# Side-chain replacements in a minibinder against a hexapeptide-repeat acetyltransferase

The target is a hexapeptide-repeat-containing acetyltransferase from Actinomycetes, possibly a single domain of it.

Target sequence: MSTLVFTQVWCPNRLRCAMLRWFGARIGENVLIRHRVTVQWPWKLTIGDNSWIGVGSELYNLDQIVIGSDVCISQHVFLCTGSHDRRSPTFEFDNGPITIEDGAWVCARSTVLRGVRIGANSVVGAMSLIQRDVPADSLVQASQPTVSRM

Starting minibinder, 86 residues: SDNGVEPVEVVDARDSEDLRVIVVIFRARDEDGREVFVVVIAVSSKPYEEGNDEGVEVDPAREFDTLDDALAYAEARAAELQAALN

Here is the predicted structure of the unmutated complex.
């Protein structure tokens, strides 16, 4: 399979949105989807009005991804609704939806795991791993790494 | 219908010199395994700049049973839309 036009830098945003809608996505008005964004199953995707999806972000939606209005998903964000454990008898059962509520901002290189809800107007700081719901109006920041001598 | 439809292949993508007419043809398969070819065309009243959709319109998508029919439509429609920009 060739690289889809969808990911190309020269693909206009309106064309990206039209292609997603043809495949069943629900895309609101004034949505900006940058290049190198990937979507696993467009029919499991909803994006509300005035939302932005930054360069290189991956919407890995084996379950629903619901992005509200006025949301900013920055560059290289990973929204992962699926499990990676193929040997688990609950592999199909480990999928879970992701909801990013209105006005939330998920900063660059953050990862959001299955079943998580990011509450309205919350800010997820860069390089965060989000494994649990974030309440509305919250700021989440990644911890500094620890350094140990061996 | 619930397993997702892959856009199996972009079989053609062409543009004018200034990216004002962009044609994309997909080959896809429905749930019954039948091939369908979809033509989507973007037209810009201004030279395109990445991230700036002012003046961009998307012609309604059209589906075809064969690639030959999709290509013929795409060629004719793109020429029509290009002429309208002049």
């Amino acid at each position: 399979m060739s690289t889809l036009v969808f990911t190309q830098v020269w693909c206009p945003n309106r064309l990206r949105c039209a292609m997603l809608r043809w495949f069943g996505a629900r895309i609101g008005e004034n949505v900006l989807i940058r290049h190198r964004v990937t979507v696993q199953w467009p029919w499991k995707l909803t994006i509300g009005d005035n939302s932005w999806i930054g360069v290189g972000s991956e919407l890995y939606n084996l379950d629903q991804i619901v992005i509200g209005s006025d949301v900013c998903i920055s560059q290289h964000v990973f929204l992962c609704t699926g499990s990676h454990d193929r040997r688990s008898p609950t592999f199909e059962f480990d999928n879970g939806p992701i909801t990013i509520e209105d006005g939330a901002w998920v900063c660059a290189r953050s990862t959001v795991l299955r079943g998580v809800r990011i509450g309205a107007n919350s800010v997820v700081g860069a390089m965060s791993l989000i494994q649990r719901d974030v309440p509305a109006d919250s700021l989440v920041q990644a911890s500094q790494p620890t350094v140990s001598r061996m | 219908s619930d397993n997702g439809v892959e856009p199996v292949e972009v079989v053609d993508a062409r543009d004018s010199e200034d990216l004002r007419v962009i044609v994309v043809i997909f080959r896809a398969r429905d749930e019954d395994g039948r091939e369908v070819f979809v033509v989507v065309i973007a037209v810009s009243s201004k030279p395109y700049e990445e991230g700036n959709d002012e003046g961009v319109e998307v012609d309604p998508a059209r589906e075809f049973d064969t690639l030959d029919d999709a290509l013929a439509y795409a060629e004719a429609r793109a020429a029509e839309l290009q002429a309208a920009l002049n």

The site on the target includes a helix bearing N13, R14, L15, A18, M19, W22 and F23, along with loop residues such as W10, P12, R34 and H35. The binder meets it with β-strands and loops.

All structures and binding outcomes here are computed, not measured. Each candidate is built on the best design so far, the template, and compared with it.

## Candidate 1: D2W+P7M

Engineered into the starting design, D2W+P7M preserves predicted binding. Binder D2 has no stable contact, whereas W2 lies against target W22 and F23 and hydrogen-bonds to the W22 backbone. M7 loses the proline's glancing contact with target F23. New contacts need not bring a net gain, and the template stays.

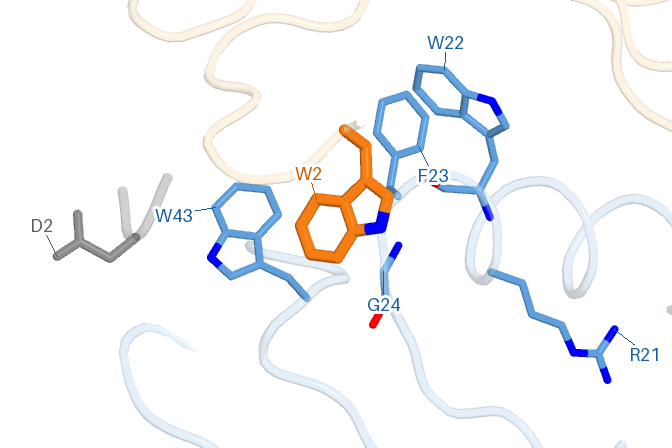
D2W near target W22, F23 and W43, with the old binder overlaid on the new pose, the old side chain gray, the new one orange and target residues blue. Throughout, dashed lines are the polar contacts of just the one model drawn; the text counts only contacts that most of the models share.

## Candidate 2: E57P+E63K

Under E57P+E63K, the interface is predicted to weaken. Binder E57 only grazes target R14, while E63 packs against and hydrogen-bonds to target W22. The candidate cannot be placed reliably on the target. Proline lacks a backbone NH and may disturb strand 4, but either replacement could be responsible.

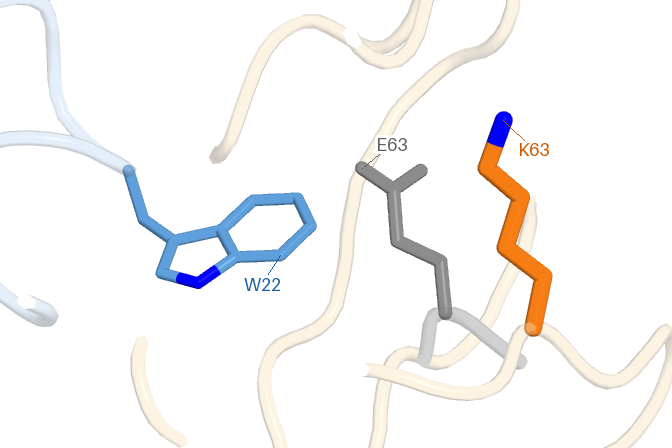
E63K beside target W22.

## Candidate 3: V58Y

What V58Y does is reduce predicted binding. In strand 4, binder V58 rests against target R14 and A18; with tyrosine, no convincing complex emerges. The ring is probably too large for this spot against the helix.

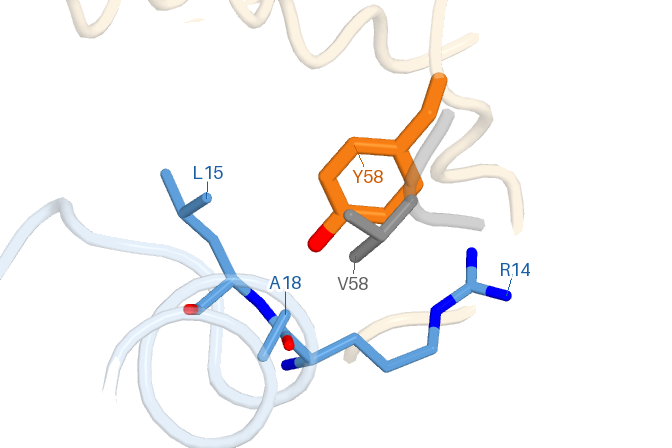
V58Y with target R14, L15 and A18.

## Candidate 4: N3L+V56D

N3L+V56D gives a binder expected to be looser than the template. Binder N3 has no lasting contact, but V56 touches target P12 and R14 and hydrogen-bonds to R14 through its backbone. The new binding geometry is uncertain. Burying a carboxylate at position 56 is the likelier cause, though it is not tested alone.

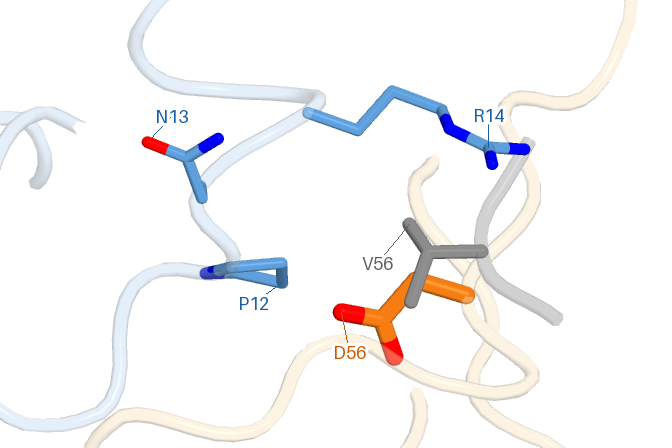
V56D with target P12, N13 and R14.

## Candidate 5: I22F

When I22F is applied, modelled binding strengthens greatly. In strand 2, binder I22 touches target W10 and P12, while F22 touches only P12. The binder shifts, however: its V8, V10 and V24 gain target L4, V9 and L15 respectively, while its V24 leaves target V5 and its E50 leaves target V9. Aromatic rings stack well on proline, and this one may seat the whole sheet better. The candidate becomes the template.

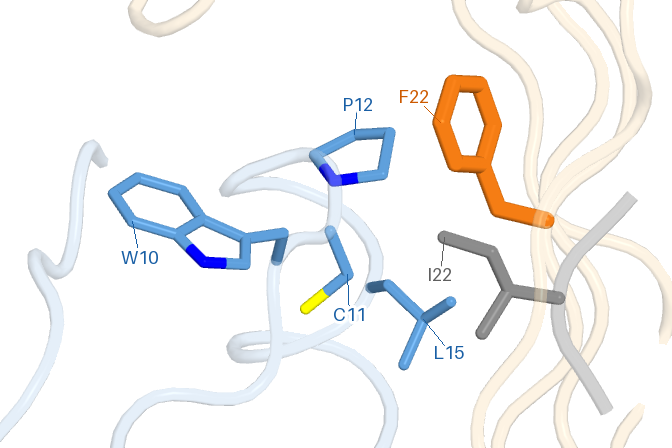
I22F with target W10, C11, P12 and L15.

## Candidate 6: E50M+D53G

Built into the template, E50M+D53G sharply loosens predicted binding. Binder E50 forms a salt bridge with target R34, and D53 hydrogen-bonds to target N13 and the backbone of N13 and R14. Neither new side chain can make those bonds, which plausibly explains why no dependable complex appears.

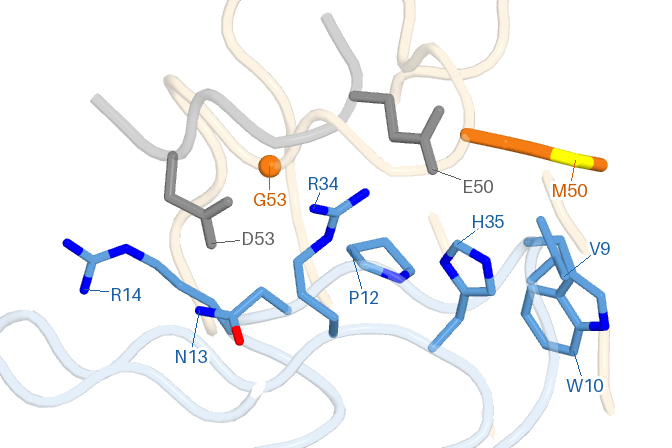
E50M+D53G with target N13, R14, R34 and H35.

## Candidate 7: D2W+A42V

Under D2W+A42V, the computed interface becomes much weaker. In the template, binder D2 hydrogen-bonds to the backbone of target M1, and A42, in strand 3, sits against target L15. The candidate has no well-defined placement. Since W2 is tolerated in candidate 1, crowding by the branched valine is a reasonable suspicion, although the template has since changed.

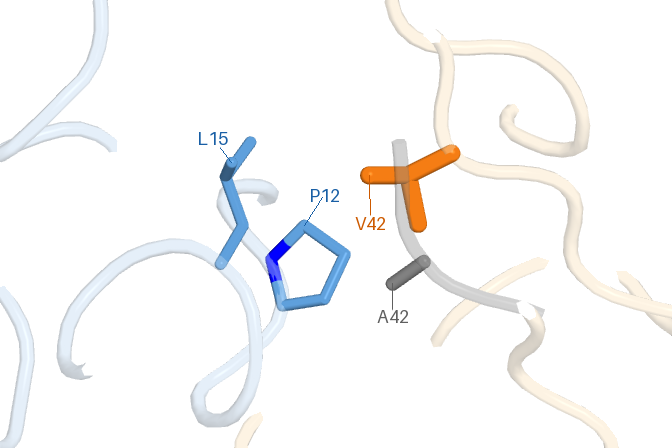
A42V beside target P12 and L15.

## Candidate 8: G4N+Y48E

The effect of G4N+Y48E is a large drop in predicted binding. Binder position 4 trades a backbone hydrogen bond to target T3 for packing against target W43. Binder Y48 covers target P12, whereas E48 finds no steady partner. The binder shifts and gives up the contacts gained with I22F, suggesting that this loop tyrosine helps hold its orientation.

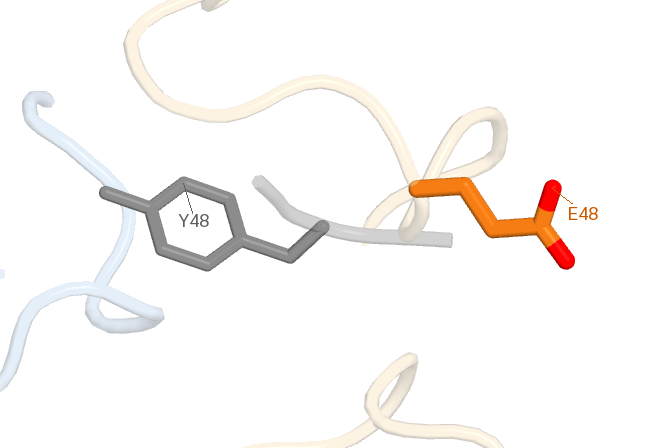
Y48E, with the old binder overlaid on the new pose and no target residue near enough to draw.

## Candidate 9: G4Y

G4Y gives a binder predicted to be on par with the template. Binder Y4 reaches target F23 and W43, replacing the glycine's backbone hydrogen bond to target T3. The binder moves, and gains and losses elsewhere apparently cancel. The replacement is not kept.

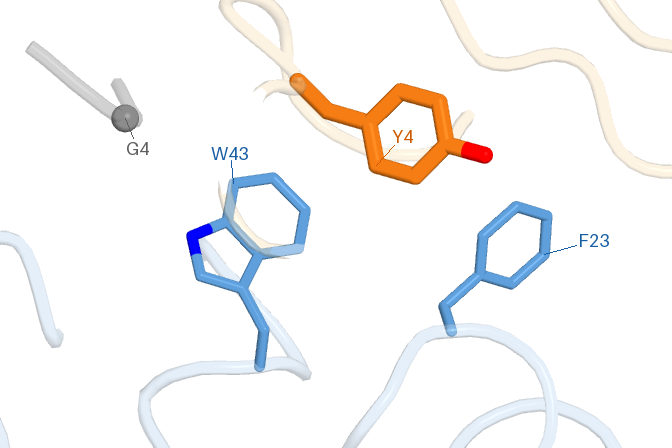
G4Y near target F23 and W43, with the old binder overlaid on the new pose.

## Candidate 10: D2N+E6Y

When D2N+E6Y is applied, binding is expected to strengthen. Binder D2 and E6 hydrogen-bond to the target backbone at M1 and T3; N2 and Y6 both lie against target W43 instead. As the binder shifts, its N3 bonds to the backbone of target W22 and its V5 and P7 meet target F23, while its V8 and A28 lose contacts. Covering this aromatic patch may supply the gain, though neither replacement is isolated. Both enter the template.

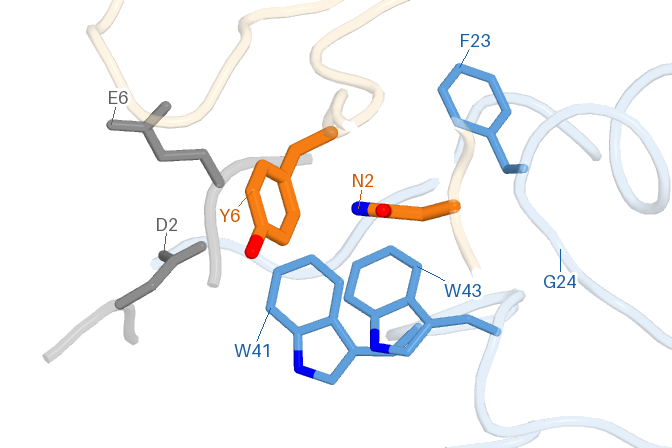
D2N+E6Y near target F23, W41 and W43, with the old binder overlaid on the new pose.

## Candidate 11: P7M+G51Y

Introduced into the template, P7M+G51Y loosens modelled binding. Binder P7 now rests on target F23, a contact M7 loses. Binder G51 skims target L32, while Y51 lies against target R34. Proline may matter more than in candidate 1, where it hardly reaches the target, but the loop may also need its flexible glycine.

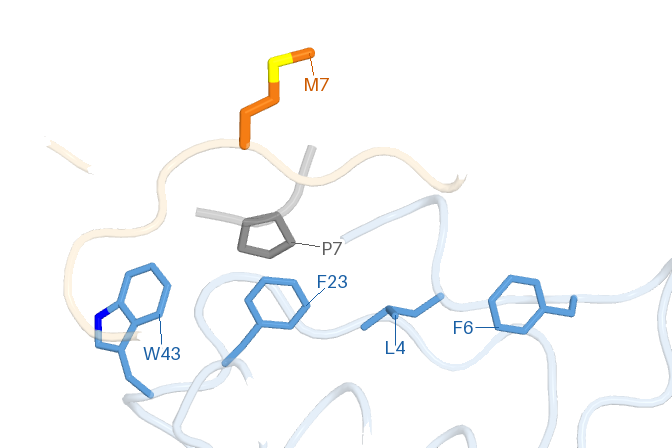
P7M with target L4, F6, F23 and W43.

## Candidate 12: A42R+E63L

Under A42R+E63L, the interface is predicted to become far weaker. Binder A42 and E63 contact target L15 and W22 respectively, and the candidate yields no trustworthy arrangement. As with valine, a shortage of room at position 42 would explain this, though both cases include a second replacement.

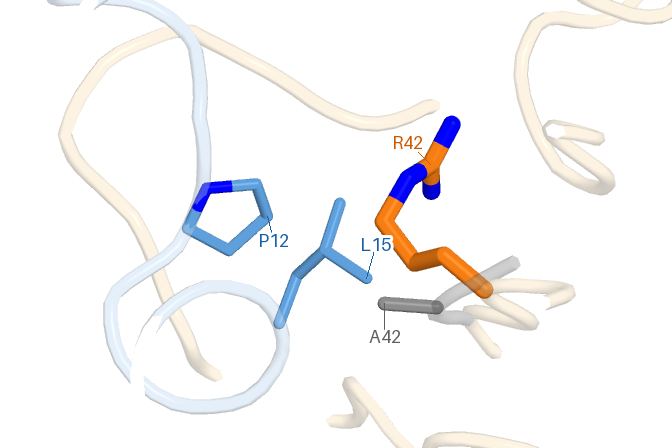
A42R beside target P12 and L15.

## Candidate 13: V40T+V58Y

What V40T+V58Y does is cut predicted binding severely. Binder V40 touches target L15 and M19, and V58 touches target R14 and A18; the new contacts cannot be assigned with confidence. V58Y is unfavorable alone on an earlier template, and threonine probably adds the cost of a hydroxyl in a nonpolar patch.

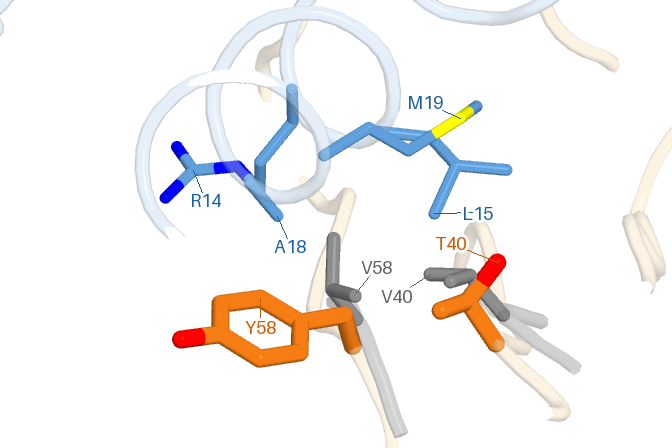
V40T+V58Y with target R14, L15, A18 and M19.

## Candidate 14: Y6F+F22R

Y6F+F22R gives a binder expected to be far looser than the template. Binder Y6 lies on target W43, and F22 on target W10 and P12. No reliable complex is found after the change. Y6F removes only a hydroxyl, so the charge introduced at position 22 is the stronger suspect.

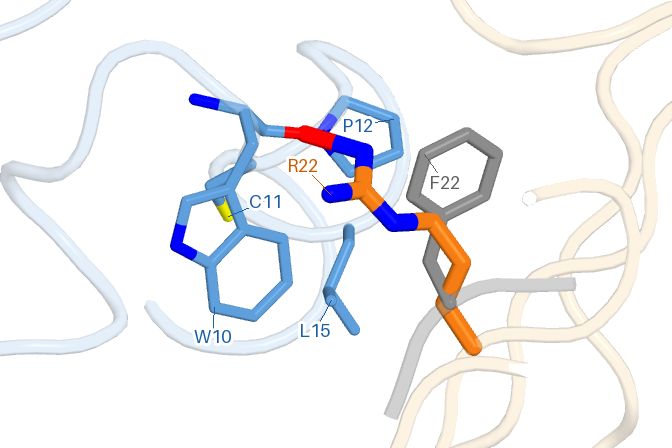
F22R with target W10, C11, P12 and L15.

## Candidate 15: S1N

When S1N is applied, predicted binding stays about the same. Binder S1 brushes target F23, G24 and W43, and N1 brushes only G24. This chain end seems to contribute little, and the template is retained.

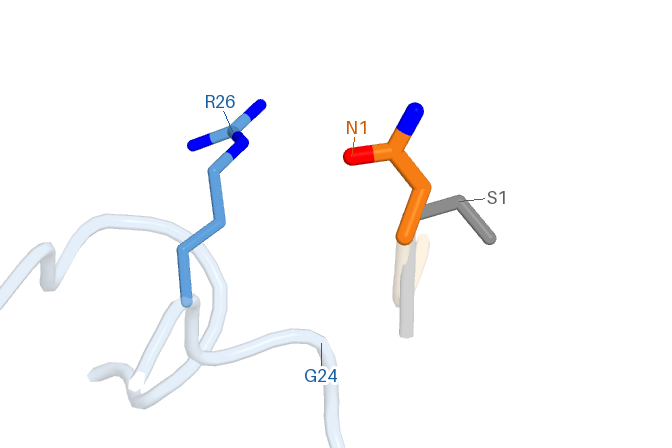
S1N near target G24 and R26.

## Candidate 16: D15A+V40F

Engineered into the template, D15A+V40F greatly tightens predicted binding. In strand 3, binder V40 touches target L15 and M19, whereas F40 spans M19, W22 and F23. In strand 1, A15 settles against target W10, which D15 hardly reaches. The ring may fill space along the helix, and alanine may suit the tryptophan better than a charge does. Their shares cannot be separated, and both are carried forward.

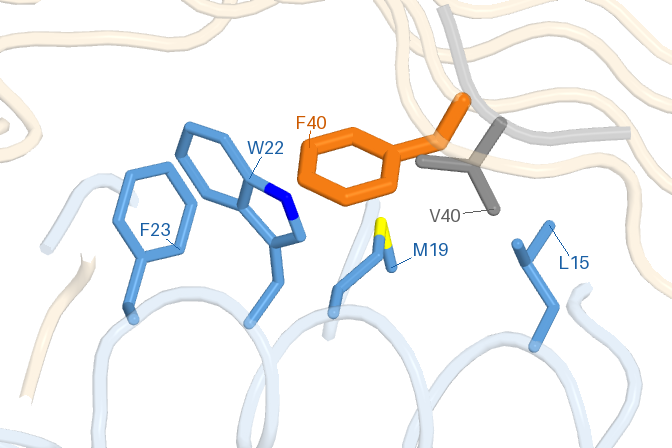
V40F with target L15, M19, W22 and F23.

## Candidate 17: N3D+E63W

Under N3D+E63W, the modelled interface is neither stronger nor weaker. Binder D3 loses the asparagine's packing and hydrogen bond with target W22. W63 touches that tryptophan as E63 does, and binder N2 now joins it, perhaps compensating. The template stays.

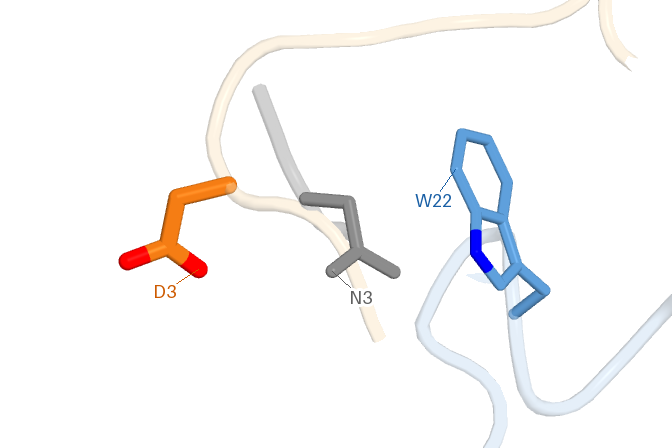
N3D beside target W22.

## Candidate 18: P7L+V56Y

The effect of P7L+V56Y is a steep fall in predicted binding. Binder P7 nestles among target M1, F23 and W43, and L7 holds none of them. Binder Y56 keeps the valine's contact with target P12 and its backbone hydrogen bond to target R14, but no longer packs against R14. Either loss could contribute.

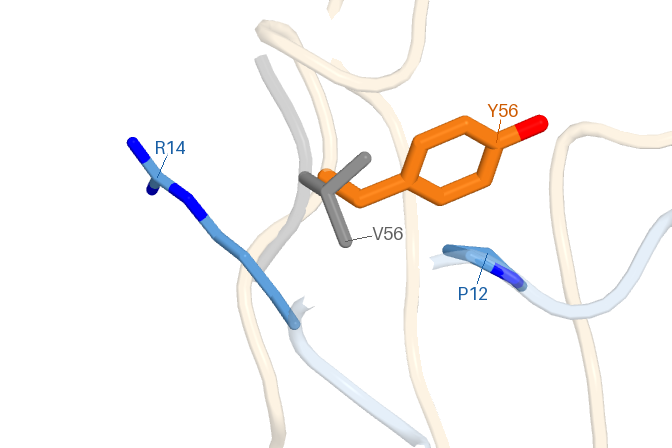
V56Y with target P12 and R14.

## The final design

Candidate 16 is the best overall. It carries D2N+E6Y+D15A+I22F+V40F and is predicted to bind far better than the start.

Final sequence: SNNGVYPVEVVDARASEDLRVFVVIFRARDEDGREVFVVFIAVSSKPYEEGNDEGVEVDPAREFDTLDDALAYAEARAAELQAALN

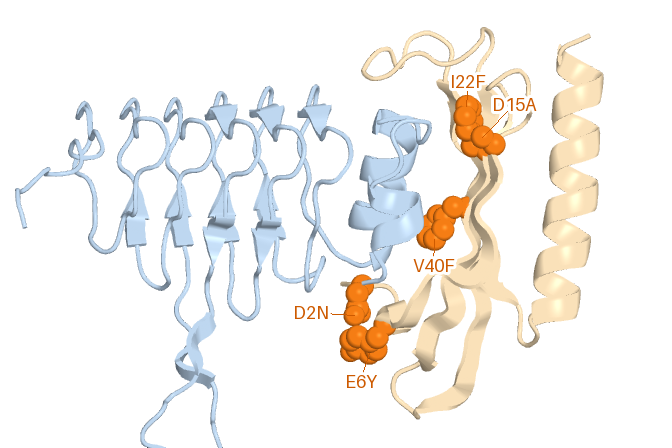
The final complex, with the target pale blue, the binder pale orange and side chains that differ from the start as orange spheres.

## What this target wants from a binder

The predictions favor a nonpolar face with well-placed rings: binder F22 and Y48 against target W10 and P12, and binder F40, supported by F26 and V38, against target M19, W22 and F23. At the edges, they favor binder Y6 and P7 by target W43, and A15 by target W10. Of the retained replacements, only I22F is tested alone.

Where the sheet meets target P12, R14 and L15, the predictions favor the compact binder residues A42, V56 and V58. They also favor keeping two acidic loop anchors, binder E50 for target R34 and H35, and binder D53 for target N13 and R14.

They argue against extra bulk at binder positions 42, 56 and 58, charge at 22, 42, 48 and 56, and a polar group at 40, though most of this evidence comes from paired replacements. Added aromatic contacts at binder positions 2 and 4 bring no predicted gain in these candidates, so a new contact should be judged by its effect on the whole interface.